The target, a GNAT-family acetyltransferase from Betaproteobacteria: MSTTPVLLLRPARAGDIDALAALSGELGYPCDPARFAARCATLLAAPEQHFVGVVEDNGAVCGWIHAFVLTLLEADPTVEIGGLVIGADWRGQGLGAMLLDAGEQWARQRGIASVSLRSAEHRHDAHRFYQRQGYQHVKNQLMLRKTL

The starting design, a 93-residue minibinder: DDDEDDFEKLFKKKFPPLFKLFKKIKKFLKKNPDVKLIVYLDDNKLQLSFIFNPKEADPVKKFVKKDLEKNDKFEFEFDPVDDKRLRVRIKQR

Folding the sequences together gives this model.
Amino acid sequence: MSTTPVLLLRPARAGDIDALAALSGELGYPCDPARFAARCATLLAAPEQHFVGVVEDNGAVCGWIHAFVLTLLEADPTVEIGGLVIGADWRGQGLGAMLLDAGEQWARQRGIASVSLRSAEHRHDAHRFYQRQGYQHVKNQLMLRKTL
Amino acid sequence: DDDEDDFEKLFKKKFPPLFKLFKKIKKFLKKNPDVKLIVYLDDNKLQLSFIFNPKEADPVKKFVKKDLEKNDKFEFEFDPVDDKRLRVRIKQR
Repeated sequence: MSTTPVLLLRPARAGDIDALAALSGELGYPCDPARFAARCATLLAAPEQHFVGVVEDNGAVCGWIHAFVLTLLEADPTVEIGGLVIGADWRGQGLGAMLLDAGEQWARQRGIASVSLRSAEHRHDAHRFYQRQGYQHVKNQLMLRKTL
Repeated sequence: DDDEDDFEKLFKKKFPPLFKLFKKIKKFLKKNPDVKLIVYLDDNKLQLSFIFNPKEADPVKKFVKKDLEKNDKFEFEFDPVDDKRLRVRIKQR
């Protein structure tokens, strides 16, 4: 499928929702399609707070990024990468770096000086990818959850 | 021509003054099939990123100098990200 030498990177639209869900499932985060669609629609309705970018090859969505403004009482706002997914057939071609660059440009356009992400300790390939893009390991954190 | 694809139709509609330049870019890509182009497109922004093997770096740089930098209708910002990628941002003057 990667015979087209020109790829399009653009903001996601409502028509992309099914493709975004399918790509998330490929990474082992399967979810109810209806719930995924509802979450995606919520993100797309709040473009001041969320950027969802897609890259497509001749109409086929190959990957996506989600970046969002993290607003805290105790610190200046930052942009956080909530997800970055490249379909299996398109990996190794620099598309992840281009999606990440789009999220970083979105942060700059909003006057935000830093972009961060959280990654599980065992995700060594992801750590190397982000470090090649200039991200530095700053700390380890525990994630504590209580079901209500 | 009859080989205009859906992406060319969108580009022609959104950026008519750039269409001739885009046709030159596509011709270059046909001659250099290991080079890929990623187009970032939203309402008012256009960015081009060339992705290539190191052996194609000189042909890409030559094309940029010959056909892009000499164009006085548009401002170009170049970022040689590494030996395999050249990012080009285009703004109309």

The site comprised an exposed target strand, Val6 to Pro11, and neighboring helices bearing Met98, Asp101, Gln109 and Gln133. The binder's first strand paired with the target strand through backbone hydrogen bonds from Leu37, Val39 and Leu41, while binder Arg87 formed a salt bridge with target Asp101. All structures and binding effects described here were computed, not observed. Each round made replacements in the best design so far and was judged against it.

When Lys36Ser and Tyr40Glu were modeled in the first round, the complex was greatly destabilized. Binder Lys36 had only grazed the target, whereas Tyr40 had rested on target Leu9 and Ala102. The variant had no reliable pose, but trading an aromatic ring for a charge on that nonpolar patch was a plausible cause.

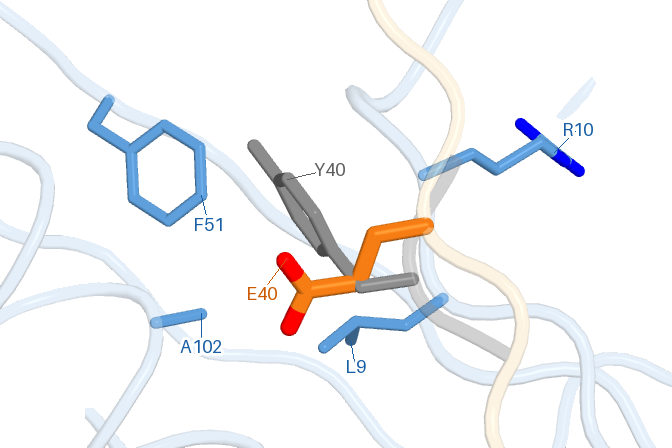
Tyr40Glu near target Leu9, Arg10, Phe51 and Ala102, with the old side chain gray, the new one orange and target residues blue. Here and below, any dashes link polar atoms that lie close in one sampled model; the description keeps to bonds found in a majority of the models.

The second round introduced Phe7Trp and Leu37Glu, which were predicted to make binding weaker. Both original side chains had touched target Val6, and Phe7 also reached target Leu8. No dependable pose emerged, so the bulkier ring and the new charge remained equally suspect.

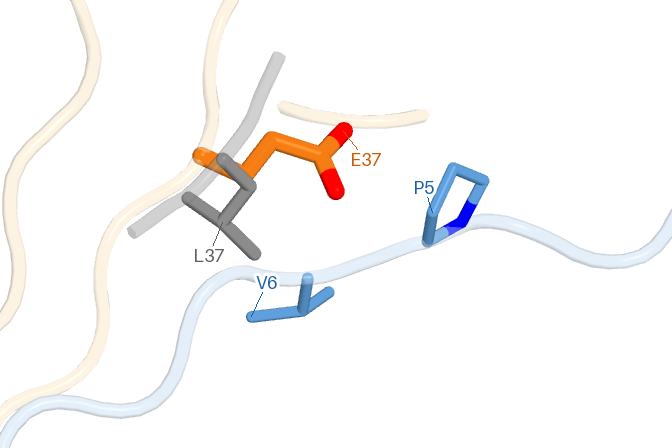
Leu37Glu beside target Pro5 and Val6.

The third variant carried Lys36Gln, Leu37Val, Asp42Asn and Arg89Lys, and its predicted affinity decreased. Binder Leu37 had lain against target Val6 and Asp42 against target Pro11, while the other two were peripheral. Conservative as the replacements were, the binder could no longer be placed with confidence.

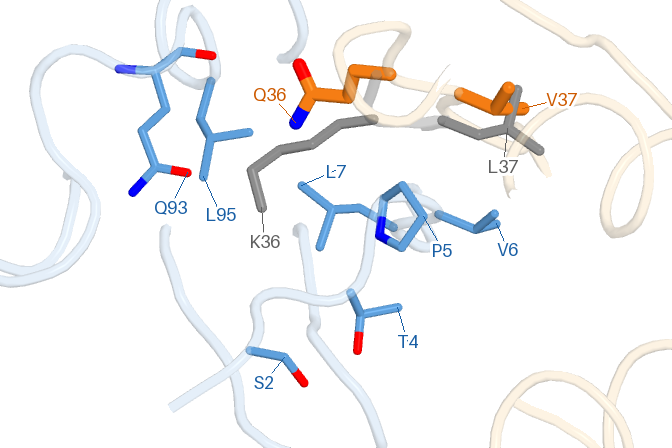
Lys36Gln and Leu37Val near target Pro5, Val6, Leu7 and Gln93.

When Leu10Ile, Leu37Lys, Lys45Arg and Arg87Gln were modeled together, the complex was severely destabilized. Binder Leu10 and Lys45 had scarcely met the target. The likelier causes, though no pose was firm enough to tell, were a charge beside target Val6 and the removal of the salt bridge to target Asp101.

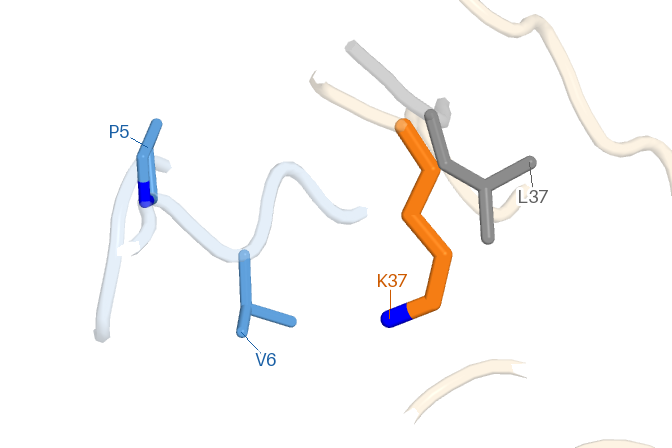
Leu37Lys beside target Pro5 and Val6.

Next came Val39Ile and Arg85Leu, which on this prediction would make binding stronger. Isoleucine kept the backbone bonds to target Leu7 and Leu9 and, one carbon larger, also reached target Val6 and Leu8. Leu85 settled against target Gln93, where arginine had made little contact anywhere. Binder Asp42 left target Pro11 and bonded to Gln109, and the backbone of binder Val81 bonded to target Gln133. Fuller nonpolar packing probably helped, and both replacements were carried forward.

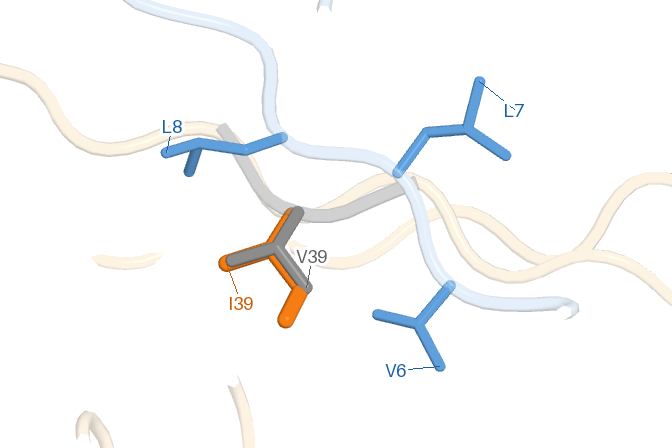
Val39Ile over target Val6, Leu7 and Leu8.

The sixth variant combined Lys36Asp, Leu37Val, Val81Phe and Asp82Asn; its computed affinity fell sharply. The original residues had contacted target Gln93, Val6, Gln133 and Arg132, respectively. With four changes and no trustworthy pose, the loss could not be assigned to any one.

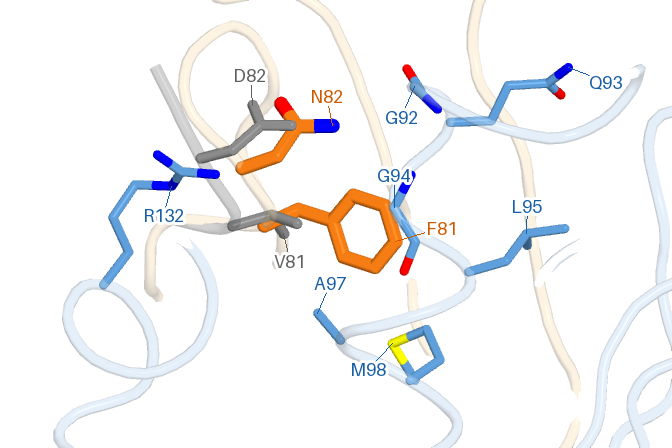
Val81Phe and Asp82Asn, laid onto the earlier design's pose, near target Ala97, Met98 and Arg132.

When Leu85Gln and Arg87Glu were modeled, the complex was strongly destabilized. Binder Leu85 had leaned on target Gln93, and Arg87 on target Met98. The new arrangement was uncertain, but glutamate may have been repelled by target Asp101, the arginine's original partner.

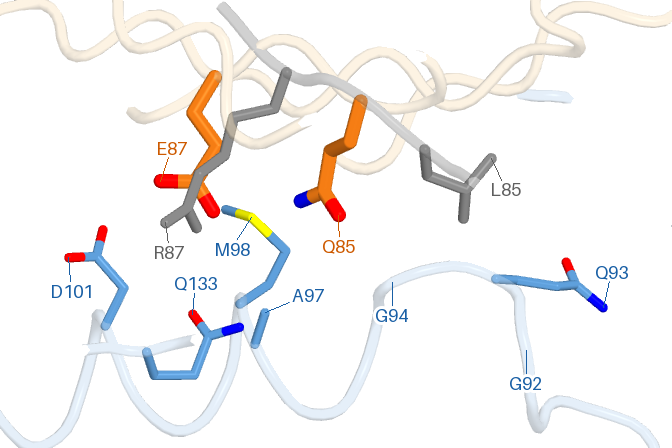
Arg87Glu and Leu85Gln, laid onto the earlier design's pose, near target Gln93, Met98 and Asp101.

The eighth round brought Lys36Ile, Ile39Val, Tyr40Arg and Val81Ala, and weaker binding was predicted. Ile36 gave up a hydrogen bond to target Gln93 but reached Pro5 and Leu7. Arg40 still covered target Leu9 and Ala102 and added a bond to Gln105, and Ala81 kept its backbone bond. However, Val39 lost target Val6 and Leu8, and binder Phe7 also left Leu8, suggesting that the new contacts did not repay thinner packing on the strand.

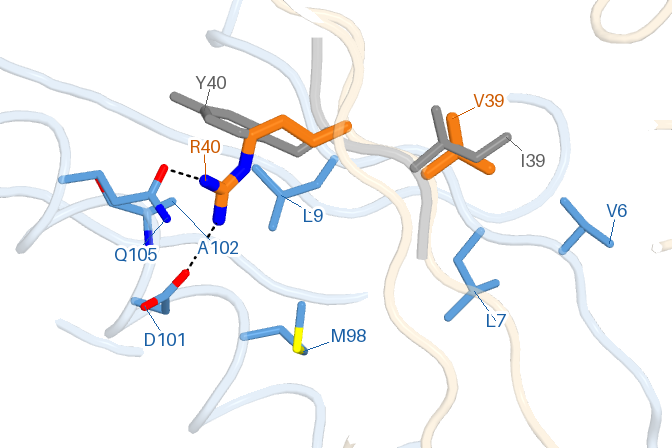
Tyr40Arg and Ile39Val near target Val6, Leu9, Ala102 and Gln105.

The ninth variant differed only by Ser49Glu, and its predicted affinity dropped steeply. The small binder serine had sat against target Met98. No convincing pose remained, presumably because a longer, charged side chain suited neither the methionine nor the acidic target Asp101 nearby.

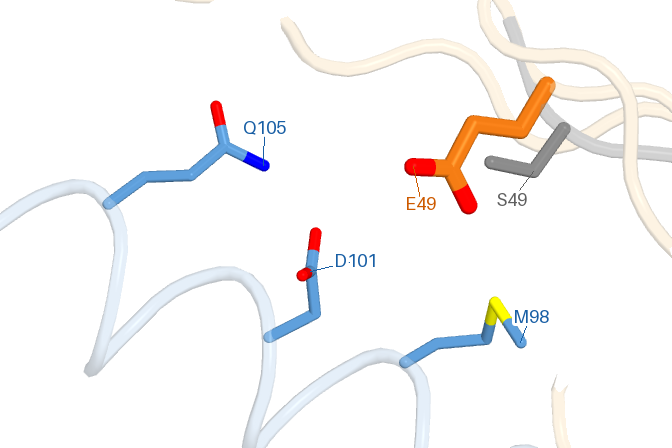
Ser49Glu near target Met98, Asp101 and Gln105.

When Lys36Leu was modeled, the stability of the complex was essentially unaffected. Lysine had bonded to target Gln93; leucine instead lay on target Pro5 and Leu7, and binder Leu10 came to touch target Leu8. The exchange of polar for nonpolar contact seemed an even one, and lysine was retained.

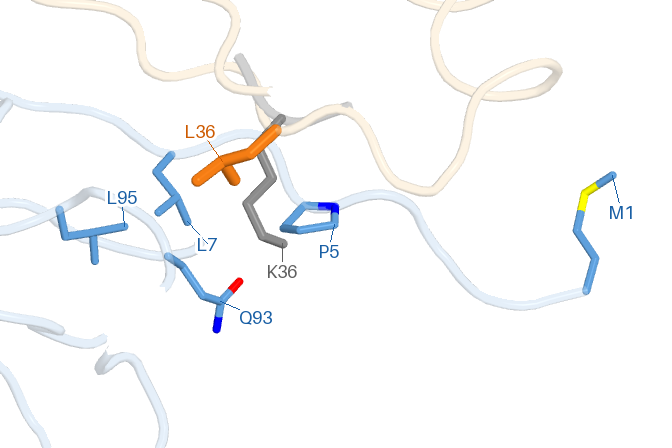
Lys36Leu near target Pro5, Leu7 and Gln93.

Leu37Val and Asp83Leu followed, and were expected to weaken binding. Val37 preserved the backbone bonds but fell short of target Val6, and Leu83 lost the aspartate's faint contact with target Arg132. Binder Phe7 also left target Val6, and binder Leu85 took over from Ile51 on target Met98. Uncovering Val6 offered a likely explanation, though the two replacements were not separated.

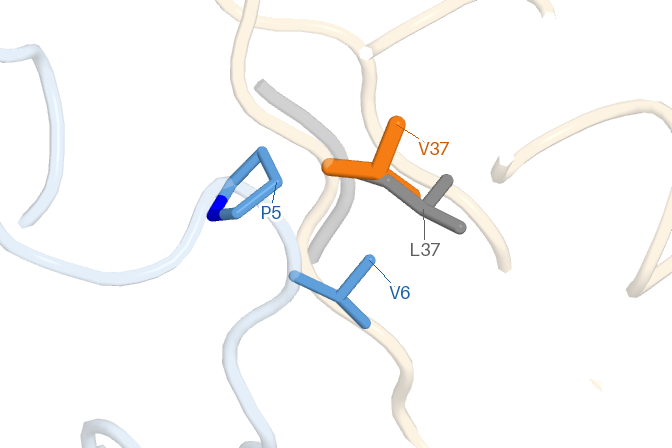
Leu37Val beside target Pro5 and Val6.

The twelfth variant carried Leu37Tyr alone, and its computed affinity was far lower. The pairing of binder Leu37 with target Pro5 and Leu7, and its contact with Val6, gave way to an unresolved pose. Since variants with shorter or charged residues here had also lost ground, the position appeared to need leucine's particular size and nonpolar shape.

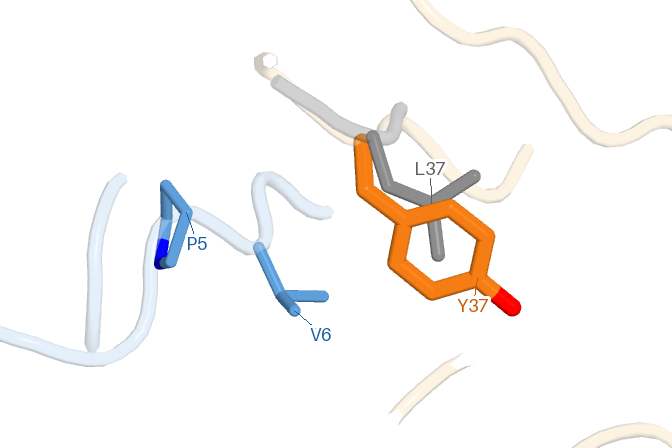
Leu37Tyr beside target Pro5 and Val6.

When Lys45Glu was modeled, the complex was stabilized. The binder's loop lysine had made no lasting contact, whereas glutamate formed a hydrogen bond with target Gln109, whose amide can donate to a carboxylate. Binder Asp42 regained target Pro11, Lys36 moved from target Gln93 to Thr3, and Phe7 slipped off target Val6. The new bond may have steadied the loop, and Glu45 was kept.

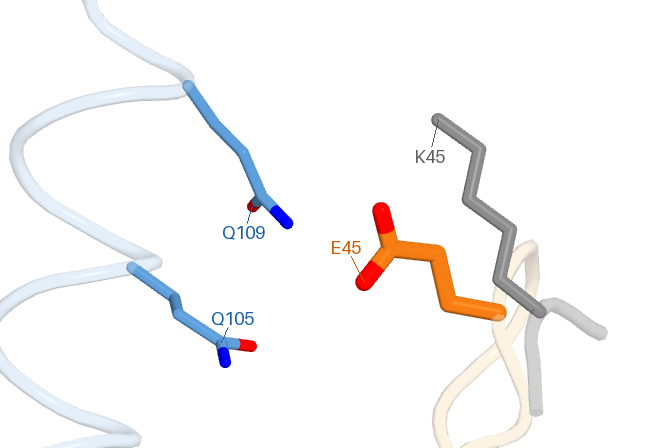
Lys45Glu near target Gln105 and Gln109.

The fourteenth round tested Leu29Ile and Asp82Leu, which were predicted to make binding much weaker. Ile29 touched target Pro5 as leucine had, and binder position 82 merely went from brushing target Arg132 to brushing Gln133. Binder Lys36 lost its bond to target Thr3, while Phe7 regained target Val6. These small shifts did not explain so large a decline.

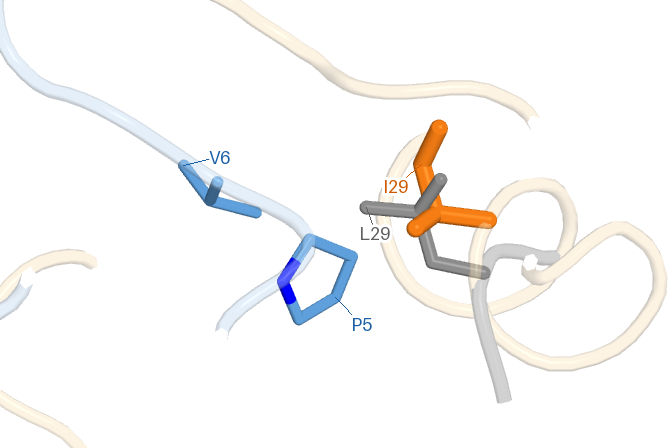
Leu29Ile beside target Pro5 and Val6.

The fifteenth variant combined Lys30Glu, Ile38Leu, Val81Phe and Arg89Ser, and its predicted affinity increased. Binder position 30 stayed clear of the target, and Leu38 covered target Leu7, Leu9 and Met98 as isoleucine had. Phe81 exchanged a backbone bond to target Gln133 for packing on Ala97 and Met98, while binder Asp82 and Asp83 drew up to target Gln133 and Arg132. Ser89 gave up a salt bridge to target Asp101, and binder Asp42, Leu85 and Arg87 each shed a packing contact. Closer engagement of the helices may have outweighed these losses, although Phe81 had also appeared in the much poorer sixth variant and could not be credited alone. All four were carried forward.

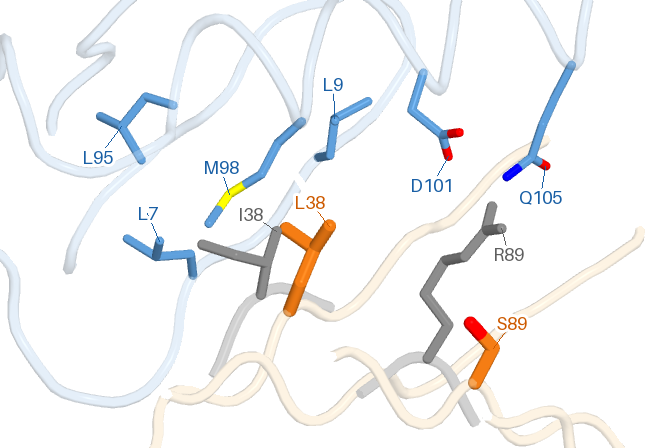
Ile38Leu and Arg89Ser near target Leu7, Leu9, Met98 and Asp101.

This was the best design overall, carrying Lys30Glu, Ile38Leu, Val39Ile, Lys45Glu, Val81Phe, Arg85Leu and Arg89Ser. Its interface was modeled with confidence, and it was predicted to bind far better than the starting design.

The final sequence: DDDEDDFEKLFKKKFPPLFKLFKKIKKFLEKNPDVKLLIYLDDNELQLSFIFNPKEADPVKKFVKKDLEKNDKFEFEFDPFDDKLLRVSIKQR

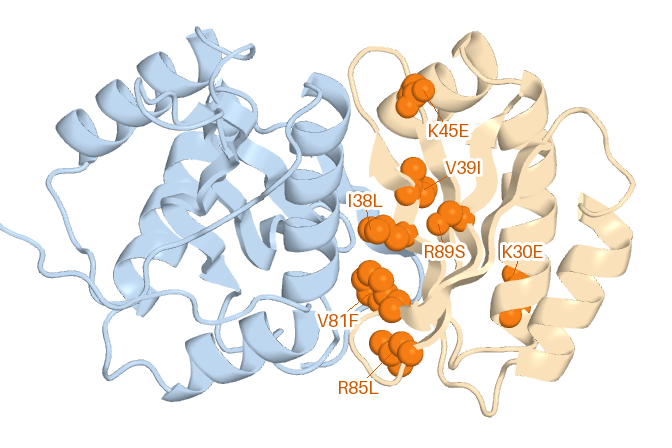
The final complex, with the target pale blue, the binder pale orange and side chains that differ from the start as orange spheres.

The predictions favored a binder strand paired with the backbone of target Pro5, Leu7 and Leu9 and lined with well-fitted nonpolar side chains: Leu37 on target Val6, Leu38 on Leu7, Leu9 and Met98, Ile39 on Val6 and Leu8, and Tyr40 on Leu9 and Ala102. Binder Phe7 and Leu29 flanked this strand, and Ile51 and Phe81 covered target Met98. Around that core, the preferred designs matched charges, with binder Arg87 opposite target Asp101 and Asp82 opposite target Arg132. Glutamate was favored at binder position 45, although its bond to target Gln109 did not persist in the final model, and position 36 accepted lysine or leucine.

The clearest things to avoid, by these predictions, were tyrosine at binder position 37 and glutamate at 49. Evidence from combined replacements also argued against shortening or charging Leu37, shortening Ile39, putting a charge at 40, and removing the positive charge at 87 or the negative one at 82.